# Designing a minibinder against thiamine diphosphokinase

The target is thiamine diphosphokinase from Sphingobacterium.

Target sequence: MSSHHIIRENQEPALIVAAYEALDEEYMGQLLEWSPTIIANDDTIDFFLAADIKVDVVFSKQEITYRQEQIKKFPAKNGIIPDALDYLIQHDHKAVNIVCDAPDDILASYCALINIVVLSHGIRYVYIRYHYEKWKQAGTRIFVPENRLKSLVGLKHTNPNEFVTEQDGFIYLEFNTDEHVCIGEEI

Starting binder: MLRELRRLRERFIEELRRIYRRYLGGDDGDVSEEAEEEFWRAYWDARWDYIFQAIALRRAARRRR

Backbone model:
């Protein structure tokens, strides 16, 4: 059976924007072209409003009326990231891209419930189980916790928890745990 | 530049075929929810790689001007 018979609502990964400046404008433009559910907070919503980009959800500590009247406004409780992840899981989203200054430790408690990608200052972080195999261009920095590695192919160790791809080709990582491992890749 | 982008797109399509075969192909039985979830994770990951590489190629072309 092919996956073409399994269509879910909210199939496009949602977008949480916790720090607008953490992602290059060209990459943000590509994300917006995919028409994701957009979630913002007090610090980031104005970037979207100024560009006439519709925002779906805002977590706010303020009593503000926005020019876009269809925004779902919720009180900010635990910060945009946990607040938005709880919302997305409740609404059956299966994936999310988070634009923020750094991956937060709290994400580990969510990565089994929703597919998480973090985009932060030129690095893409993913949460992976068991092994990771993909093609990479030579000279790409890869960040992976060394204490979680069982084996690796195609990478040279450069610094603590940091590796670089040796040549164009496939890399392979195998982990010594069944838990999700956060891997960062230079963009 | 057009040749490089075409080659990149071809690699992306072949990666999608590999991902499909790995998680959704094979036996005639129904696809498990776990396999479907891993298929989509791998699909979004491959799409990101494609987009990042495409943008990098366009930027490199602009710098050569």
């Amino acid at each position: 059976m092919s996956s073409h018979h399994i269509i879910r609502e909210n199939q496009e990964p949602a977008l949480i924007v916790a720090a607008y400046e953490a992602l290059d404008e060209e990459y943000m433009g590509q994300l917006l072209e995919w028409s994701p559910t957009i979630i913002a907070n007090d610090d980031t919503i104005d970037f979207f409003l100024a560009a006439d980009i519709k925002v779906d959800v805002v977590f706010s500590k303020q009593e503000i009326t926005y020019r876009q009247e269809q925004i779902k406004k919720f009180p900010a409780k635990n910060g945009i990231i946990p607040d938005a992840l709880d919302y997305l899981i409740q609404h059956d989203h299966k994936a999310v891209n988070i634009v923020c200054d750094a991956p937060d430790d709290i994400l580990a408690s969510y990565c089994a419930l929703i597919n998480i990608v973090v985009l932060s200052h030129g690095i893409r972080y993913v949460y992976i189980r068991y092994h990771y195999e993909k093609w990479k261009q030579a000279g790409t920095r890869i960040f992976v916790p060394e204490n979680r590695l069982k084996s690796l192919v195609g990478l040279k160790h450069t610094n603590p928890n940091e590796f670089v791809t040796e040549q164009d080709g496939f890399i392979y990582l195998e982990f010594n745990t069944d838990e999700h491992v956060c891997i960062g890749e230079e963009i | 530049m057009l040749r490089e982008l075409r080659r990149l797109r071809e690699r992306f399509i072949e990666e999608l075929r590999r991902i499909y075969r790995r998680y959704l192909g094979g036996d005639d039985g129904d696809v498990s929810e776990e396999a479907e979830e891993e298929f989509w994770r791998a699909y979004w990951d491959a799409r990101w790689d494609y987009i990042f590489q495409a943008i990098a190629l366009r930027r490199a072309a602009r710098r050569r001007r």

All structures and effects on binding described here are computed predictions, not laboratory measurements.

## Variant 1

Problem: What verdict would you predict for F52Y, compared with its parent, the best design so far?

Solution: Unfavourable; predicted binding falls sharply. In the binder's second helix, F52 rests against target Y27, R124 and I187. Tyrosine loses the R124 contact, and binder W48 and D49 lose bonds to target N97 and R124, respectively. The added hydroxyl probably fits poorly in this largely nonpolar spot.

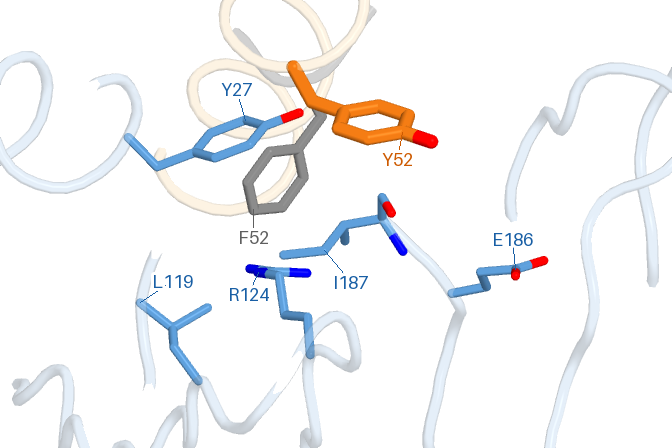
F52Y, with the old side chain gray, the new one orange, and target residues including Y27, R124 and I187 blue. Throughout, dashed lines are the polar contacts of just the one model drawn; the discussion ignores those that don't recur across predictions.

## Variant 2

Problem: True or false: combining R18N, W40L, R47I and F52Y changes predicted binding very little.

Solution: False; predicted binding deteriorates greatly. The variant cannot be placed reliably on the target, so its contacts are unknown. It repeats the damaging F52Y and removes the charge pairing binder R47 with target E12, though the blame cannot be apportioned.

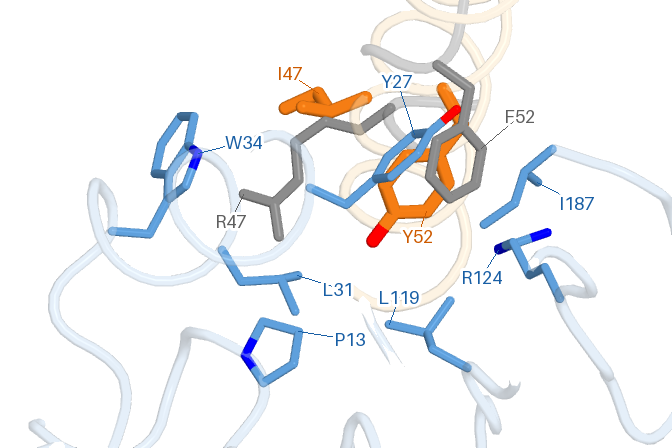
F52Y and R47I, with target P13, Y27, W34 and I187.

## Variant 3

Problem: Would R47E be expected to compromise the binder's hold?

Solution: Yes, the modelled hold weakens severely. Binder R47, in the second helix, forms a salt bridge with target E12 and lies against W34. Glutamate loses both interactions and puts a negative charge beside E12. Repulsion may help explain why the binder shifts.

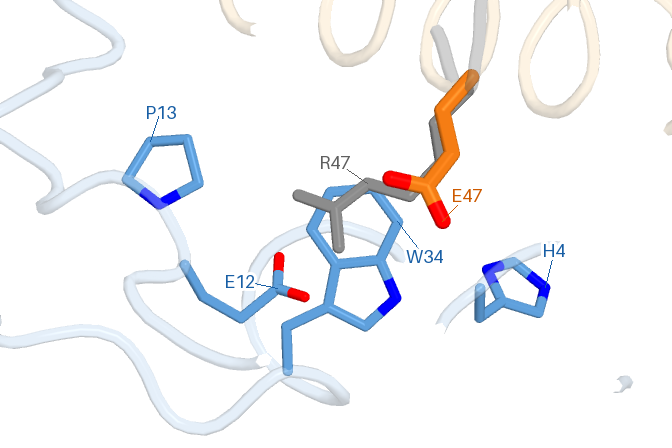
R47E, with target E12, P13 and W34.

## Variant 4

Problem: Is the variant with R11E, V31S, F39M and Q53I predicted to bind more strongly or more weakly than the parent?

Solution: More weakly, by prediction. In the first helix, R11E gives up contact with target W135, which binder Q53 also grazes in the parent. Binder positions 31 and 39 make no lasting contact in either design. The binder shifts, and its R22 loses target H131 and E133, suggesting a loosened first helix.

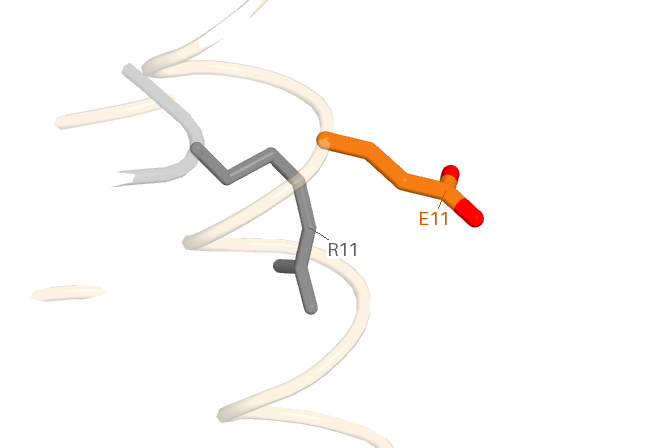
R11E, with the old binder overlaid on the new pose and no target residue close enough to draw.

## Variant 5

Problem: Is the W48Q variant predicted to be the better binder?

Solution: Yes, predicted better, and it becomes the parent. Midway along the second helix, W48 touches target L31, W34, N97, L119 and R124, with a hydrogen bond to N97. Glutamine gives up much of that packing but hydrogen-bonds to both N97 and R124, while binder E37 gains a salt bridge to target K94. A smaller, polar side chain seems to suit these polar partners.

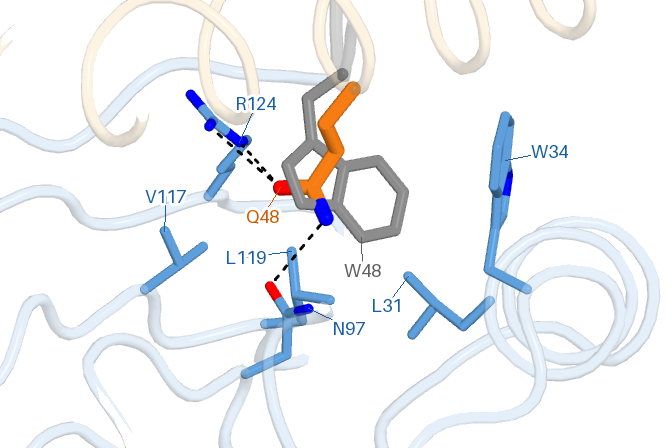
W48Q, with target L31, W34, N97 and R124.

## Variant 6

Problem: What verdict would you predict for R47L?

Solution: Unfavourable; predicted binding goes down. Leucine keeps the contact with target W34 but cannot form the salt bridge to E12. Together with R47E, this suggests that the positive charge matters and packing alone is not enough.

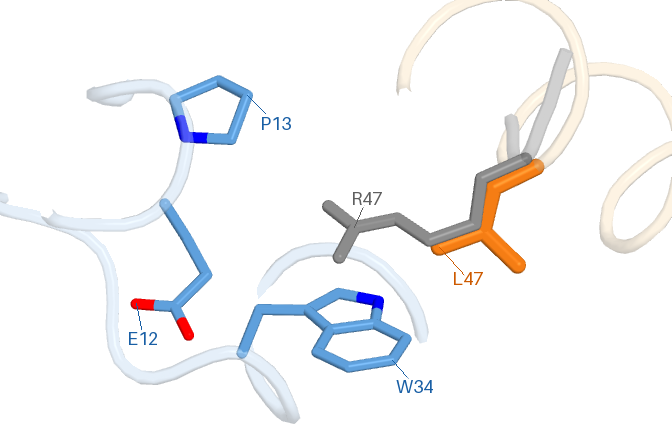
R47L, with target E12, P13 and W34.

## Variant 7

Problem: True or false: A46L changes predicted binding very little.

Solution: True. At this second-helix position, neither alanine nor leucine consistently touches the target. The salt bridge from binder E37 to target K94 disappears at no evident cost, and the mutation is not kept.

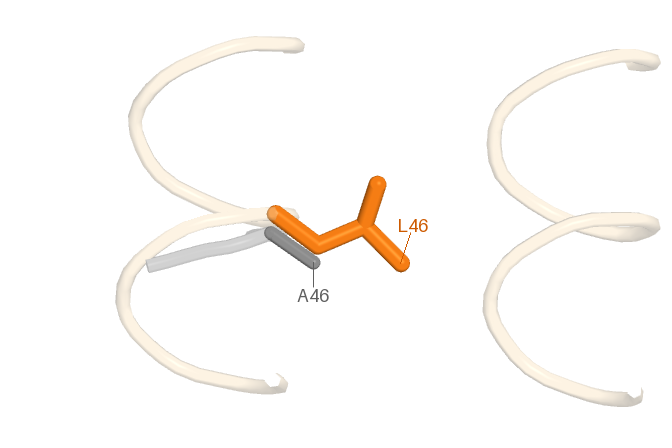
A46L, with no target residue close enough to draw.

## Variant 8

Problem: Would R18L, E37S, F52M and I55F together be expected to compromise the hold?

Solution: Yes, the predicted hold is far weaker. Methionine at binder position 52 keeps target Y27 and reaches Q30 but loses L119, R124 and I187. Binder F55 loses target Y27, and S37 cannot form the salt bridge to target K94. New packing between binder L18 and target F170 does not compensate. Losing the F52 ring is a plausible cause, though it is not isolated.

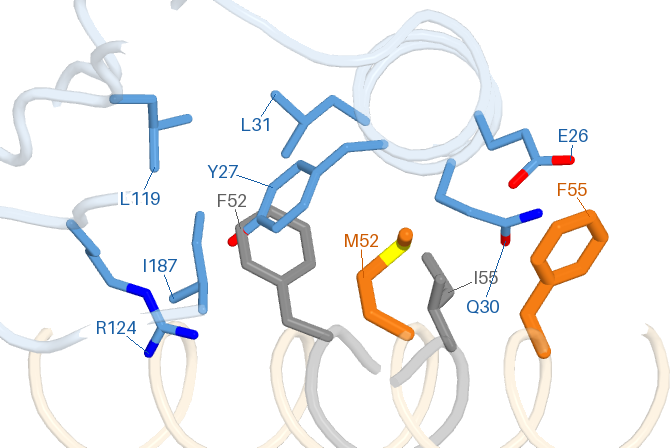
F52M and I55F, with target E26, Y27, L119 and I187.

## Variant 9

Problem: Do W40F, D45V, R47M and I55F give a stronger or weaker predicted binder than the parent?

Solution: Weaker, in the model. Binder F40 gains packing against target R8 and Q11, and F55 adds target Q30. However, D45V removes salt bridges to target R124 and K134, R47M removes the one to target E12, and the binder shifts. Nonpolar contact appears a poor substitute for these charge pairs.

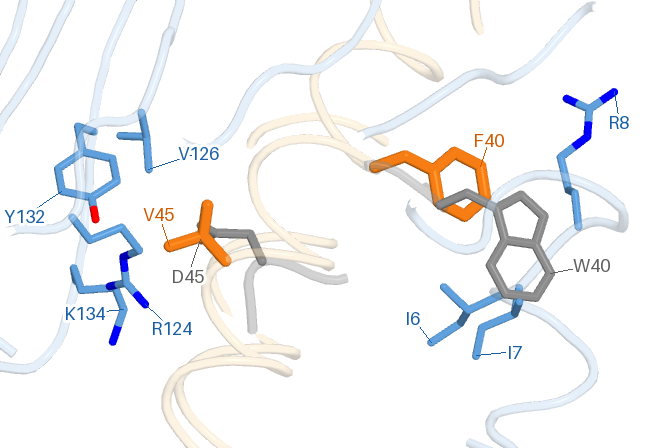
D45V and W40F, with target R8, R124, V126 and K134.

## Variant 10

Problem: Is the variant with R18K, R41M, D45G and R62Y predicted to be the better binder?

Solution: No, predicted far worse. Binder K18 pairs with target E133, and M41 adds contact with target K94 and A95, while binder Y62 finds no steady partner. D45G loses the salt bridges to target R124 and K134, leaving a backbone hydrogen bond to R124. Binder R47 also loses target E12. Glycine may additionally destabilise the second helix.

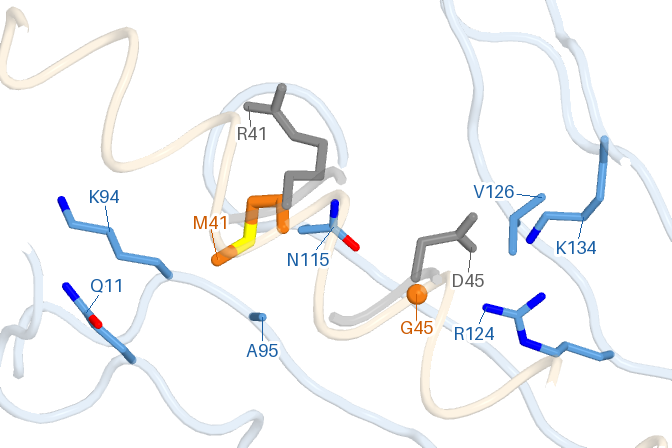
D45G and R41M, with target K94, N115, R124 and K134.

## Variant 11

Problem: What verdict would you predict for E15Q?

Solution: Neutral; computed binding is flat, and the parent stays. Neither side chain engages the target steadily from this first-helix position, so removing the charge probably has little to act on.

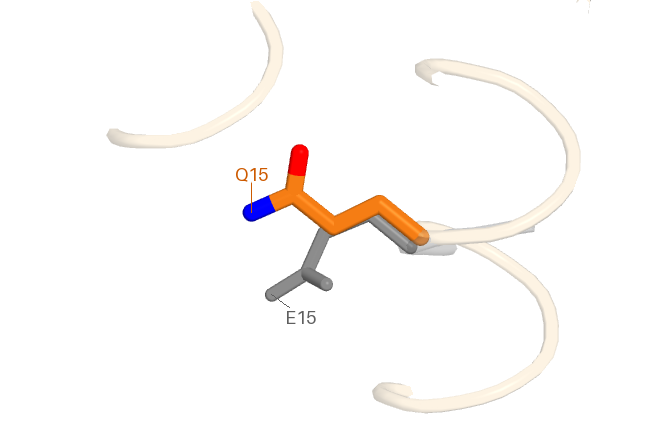
E15Q, with no target residue near enough to show.

## Variant 12

Problem: True or false: R11W changes predicted binding very little.

Solution: True, so it is not carried forward. Like arginine, tryptophan lies against target W135, and it also reaches F170. Binder Q53 gains hydrogen bonds to the target backbone at W135 and Q137, while binder I51 loses target W34. The contacts do not explain why these gains bring no net benefit.

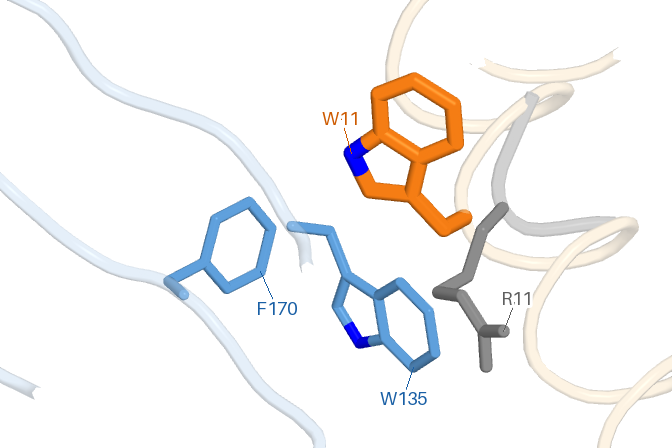
R11W, with target W135 and F170.

## Variant 13

Problem: Would E15Q, E38L, A46L and R59K together be expected to compromise the hold?

Solution: Unlikely; the hold is predicted to tighten, and this variant becomes the parent. Binder Q15 and L38, at previously unengaged positions, meet the rings of target F170 and Y130, respectively. Binder K59 preserves the salt bridges to target D24 and E26 and adds packing against E26, while binder L46 still has no steady contact. Binder R22 regains target E133. Since E15Q and A46L are each neutral alone, the gain probably comes from E38L, R59K or the combination.

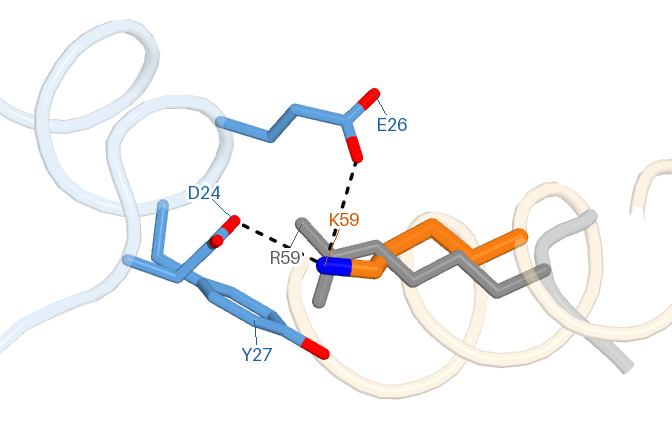
R59K, with target D24, E26 and Y27.

## Variant 14

Problem: Do R11W, Q15H, E36H and F52L give a stronger or weaker predicted binder than the parent?

Solution: Much weaker, by prediction. Binder W11 and H15 retain target W135 and F170, respectively, and binder position 36 stays peripheral. F52L keeps target Y27 and I187 but loses L31 and L119, again suggesting that phenylalanine fills this site better. Binder R22 and L38 also lose their contacts, so F52L may not act alone.

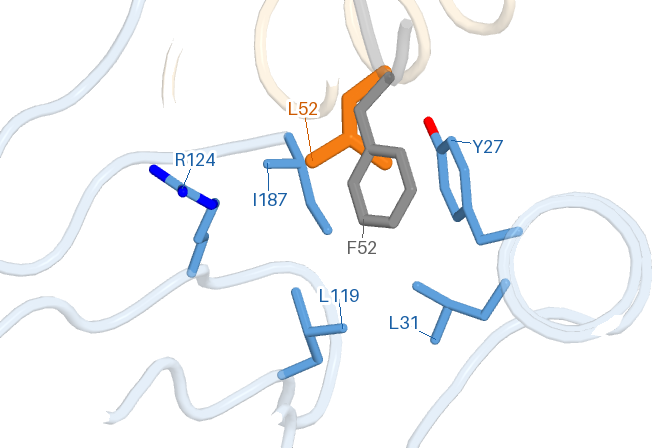
F52L, with target Y27, L31, L119 and I187.

## Variant 15

Problem: Is the W44L variant predicted to be the better binder?

Solution: No, predicted comparable, and the parent stays. In the second helix, W44 covers target P13, K94 and A95, whereas leucine only brushes the surface. Binder Q15 gains contacts with target K134 and W135, which may offset the loss.

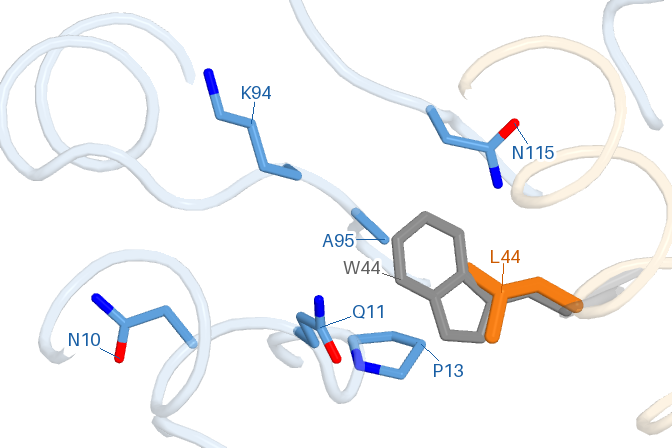
W44L, with target P13, K94, A95 and N115.

## Variant 16

Problem: What verdict would you predict for R22K, R41Q, R47E and A56G together?

Solution: Unfavourable; predicted binding drops. R22K loses the salt bridge to target E133, and R41Q keeps target N115 but loses a hydrogen bond to the C111 backbone. R47E abandons target E12 and W34, while binder position 56 still only grazes target Y27. R47E, harmful alone in an earlier parent, probably contributes.

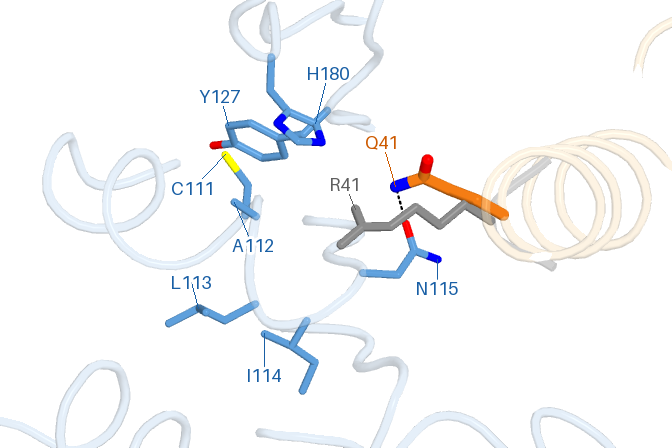
R41Q, with target C111 and N115.

## What the target wants

The best design is variant 13, carrying E15Q, E38L, A46L, W48Q and R59K. It is predicted to bind far better than the start, with a confidently modelled interface.

Final binder: MLRELRRLRERFIEQLRRIYRRYLGGDDGDVSEEAEELFWRAYWDLRQDYIFQAIALRKAARRRR

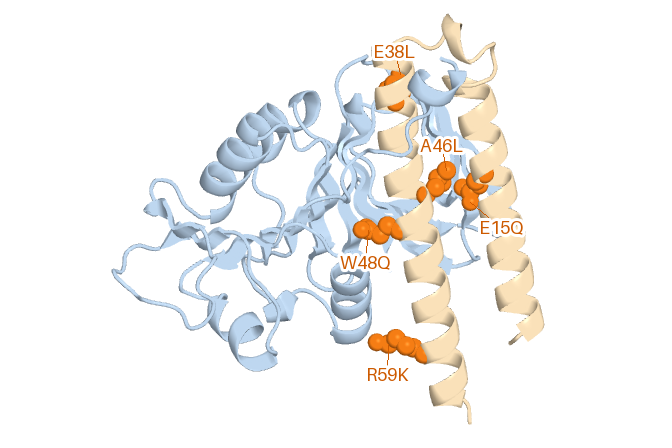
The final complex, with the target pale blue, the binder pale orange and side chains that differ from the start as orange spheres.

The predictions favour an interface carried by the binder's second helix. They prefer phenylalanine at 52 against target Y27, L31, L119 and I187, arginine at 47 for target E12 and W34, and glutamine at 48 for target N97 and R124.

Evidence from combined mutations is less direct. It supports aspartate at binder position 45 for target R124 and K134, lysine at 59 for target D24 and E26, and leucine at 38 for target Y130. The first helix adds contacts with target E133, W135 and F170. Binder position 11 tolerates tryptophan, and 44 tolerates leucine.

The predictions argue against adding a hydroxyl to binder F52 or removing its ring, neutralising or reversing the charge of R47, and trading the salt bridges of D45 for nonpolar contact.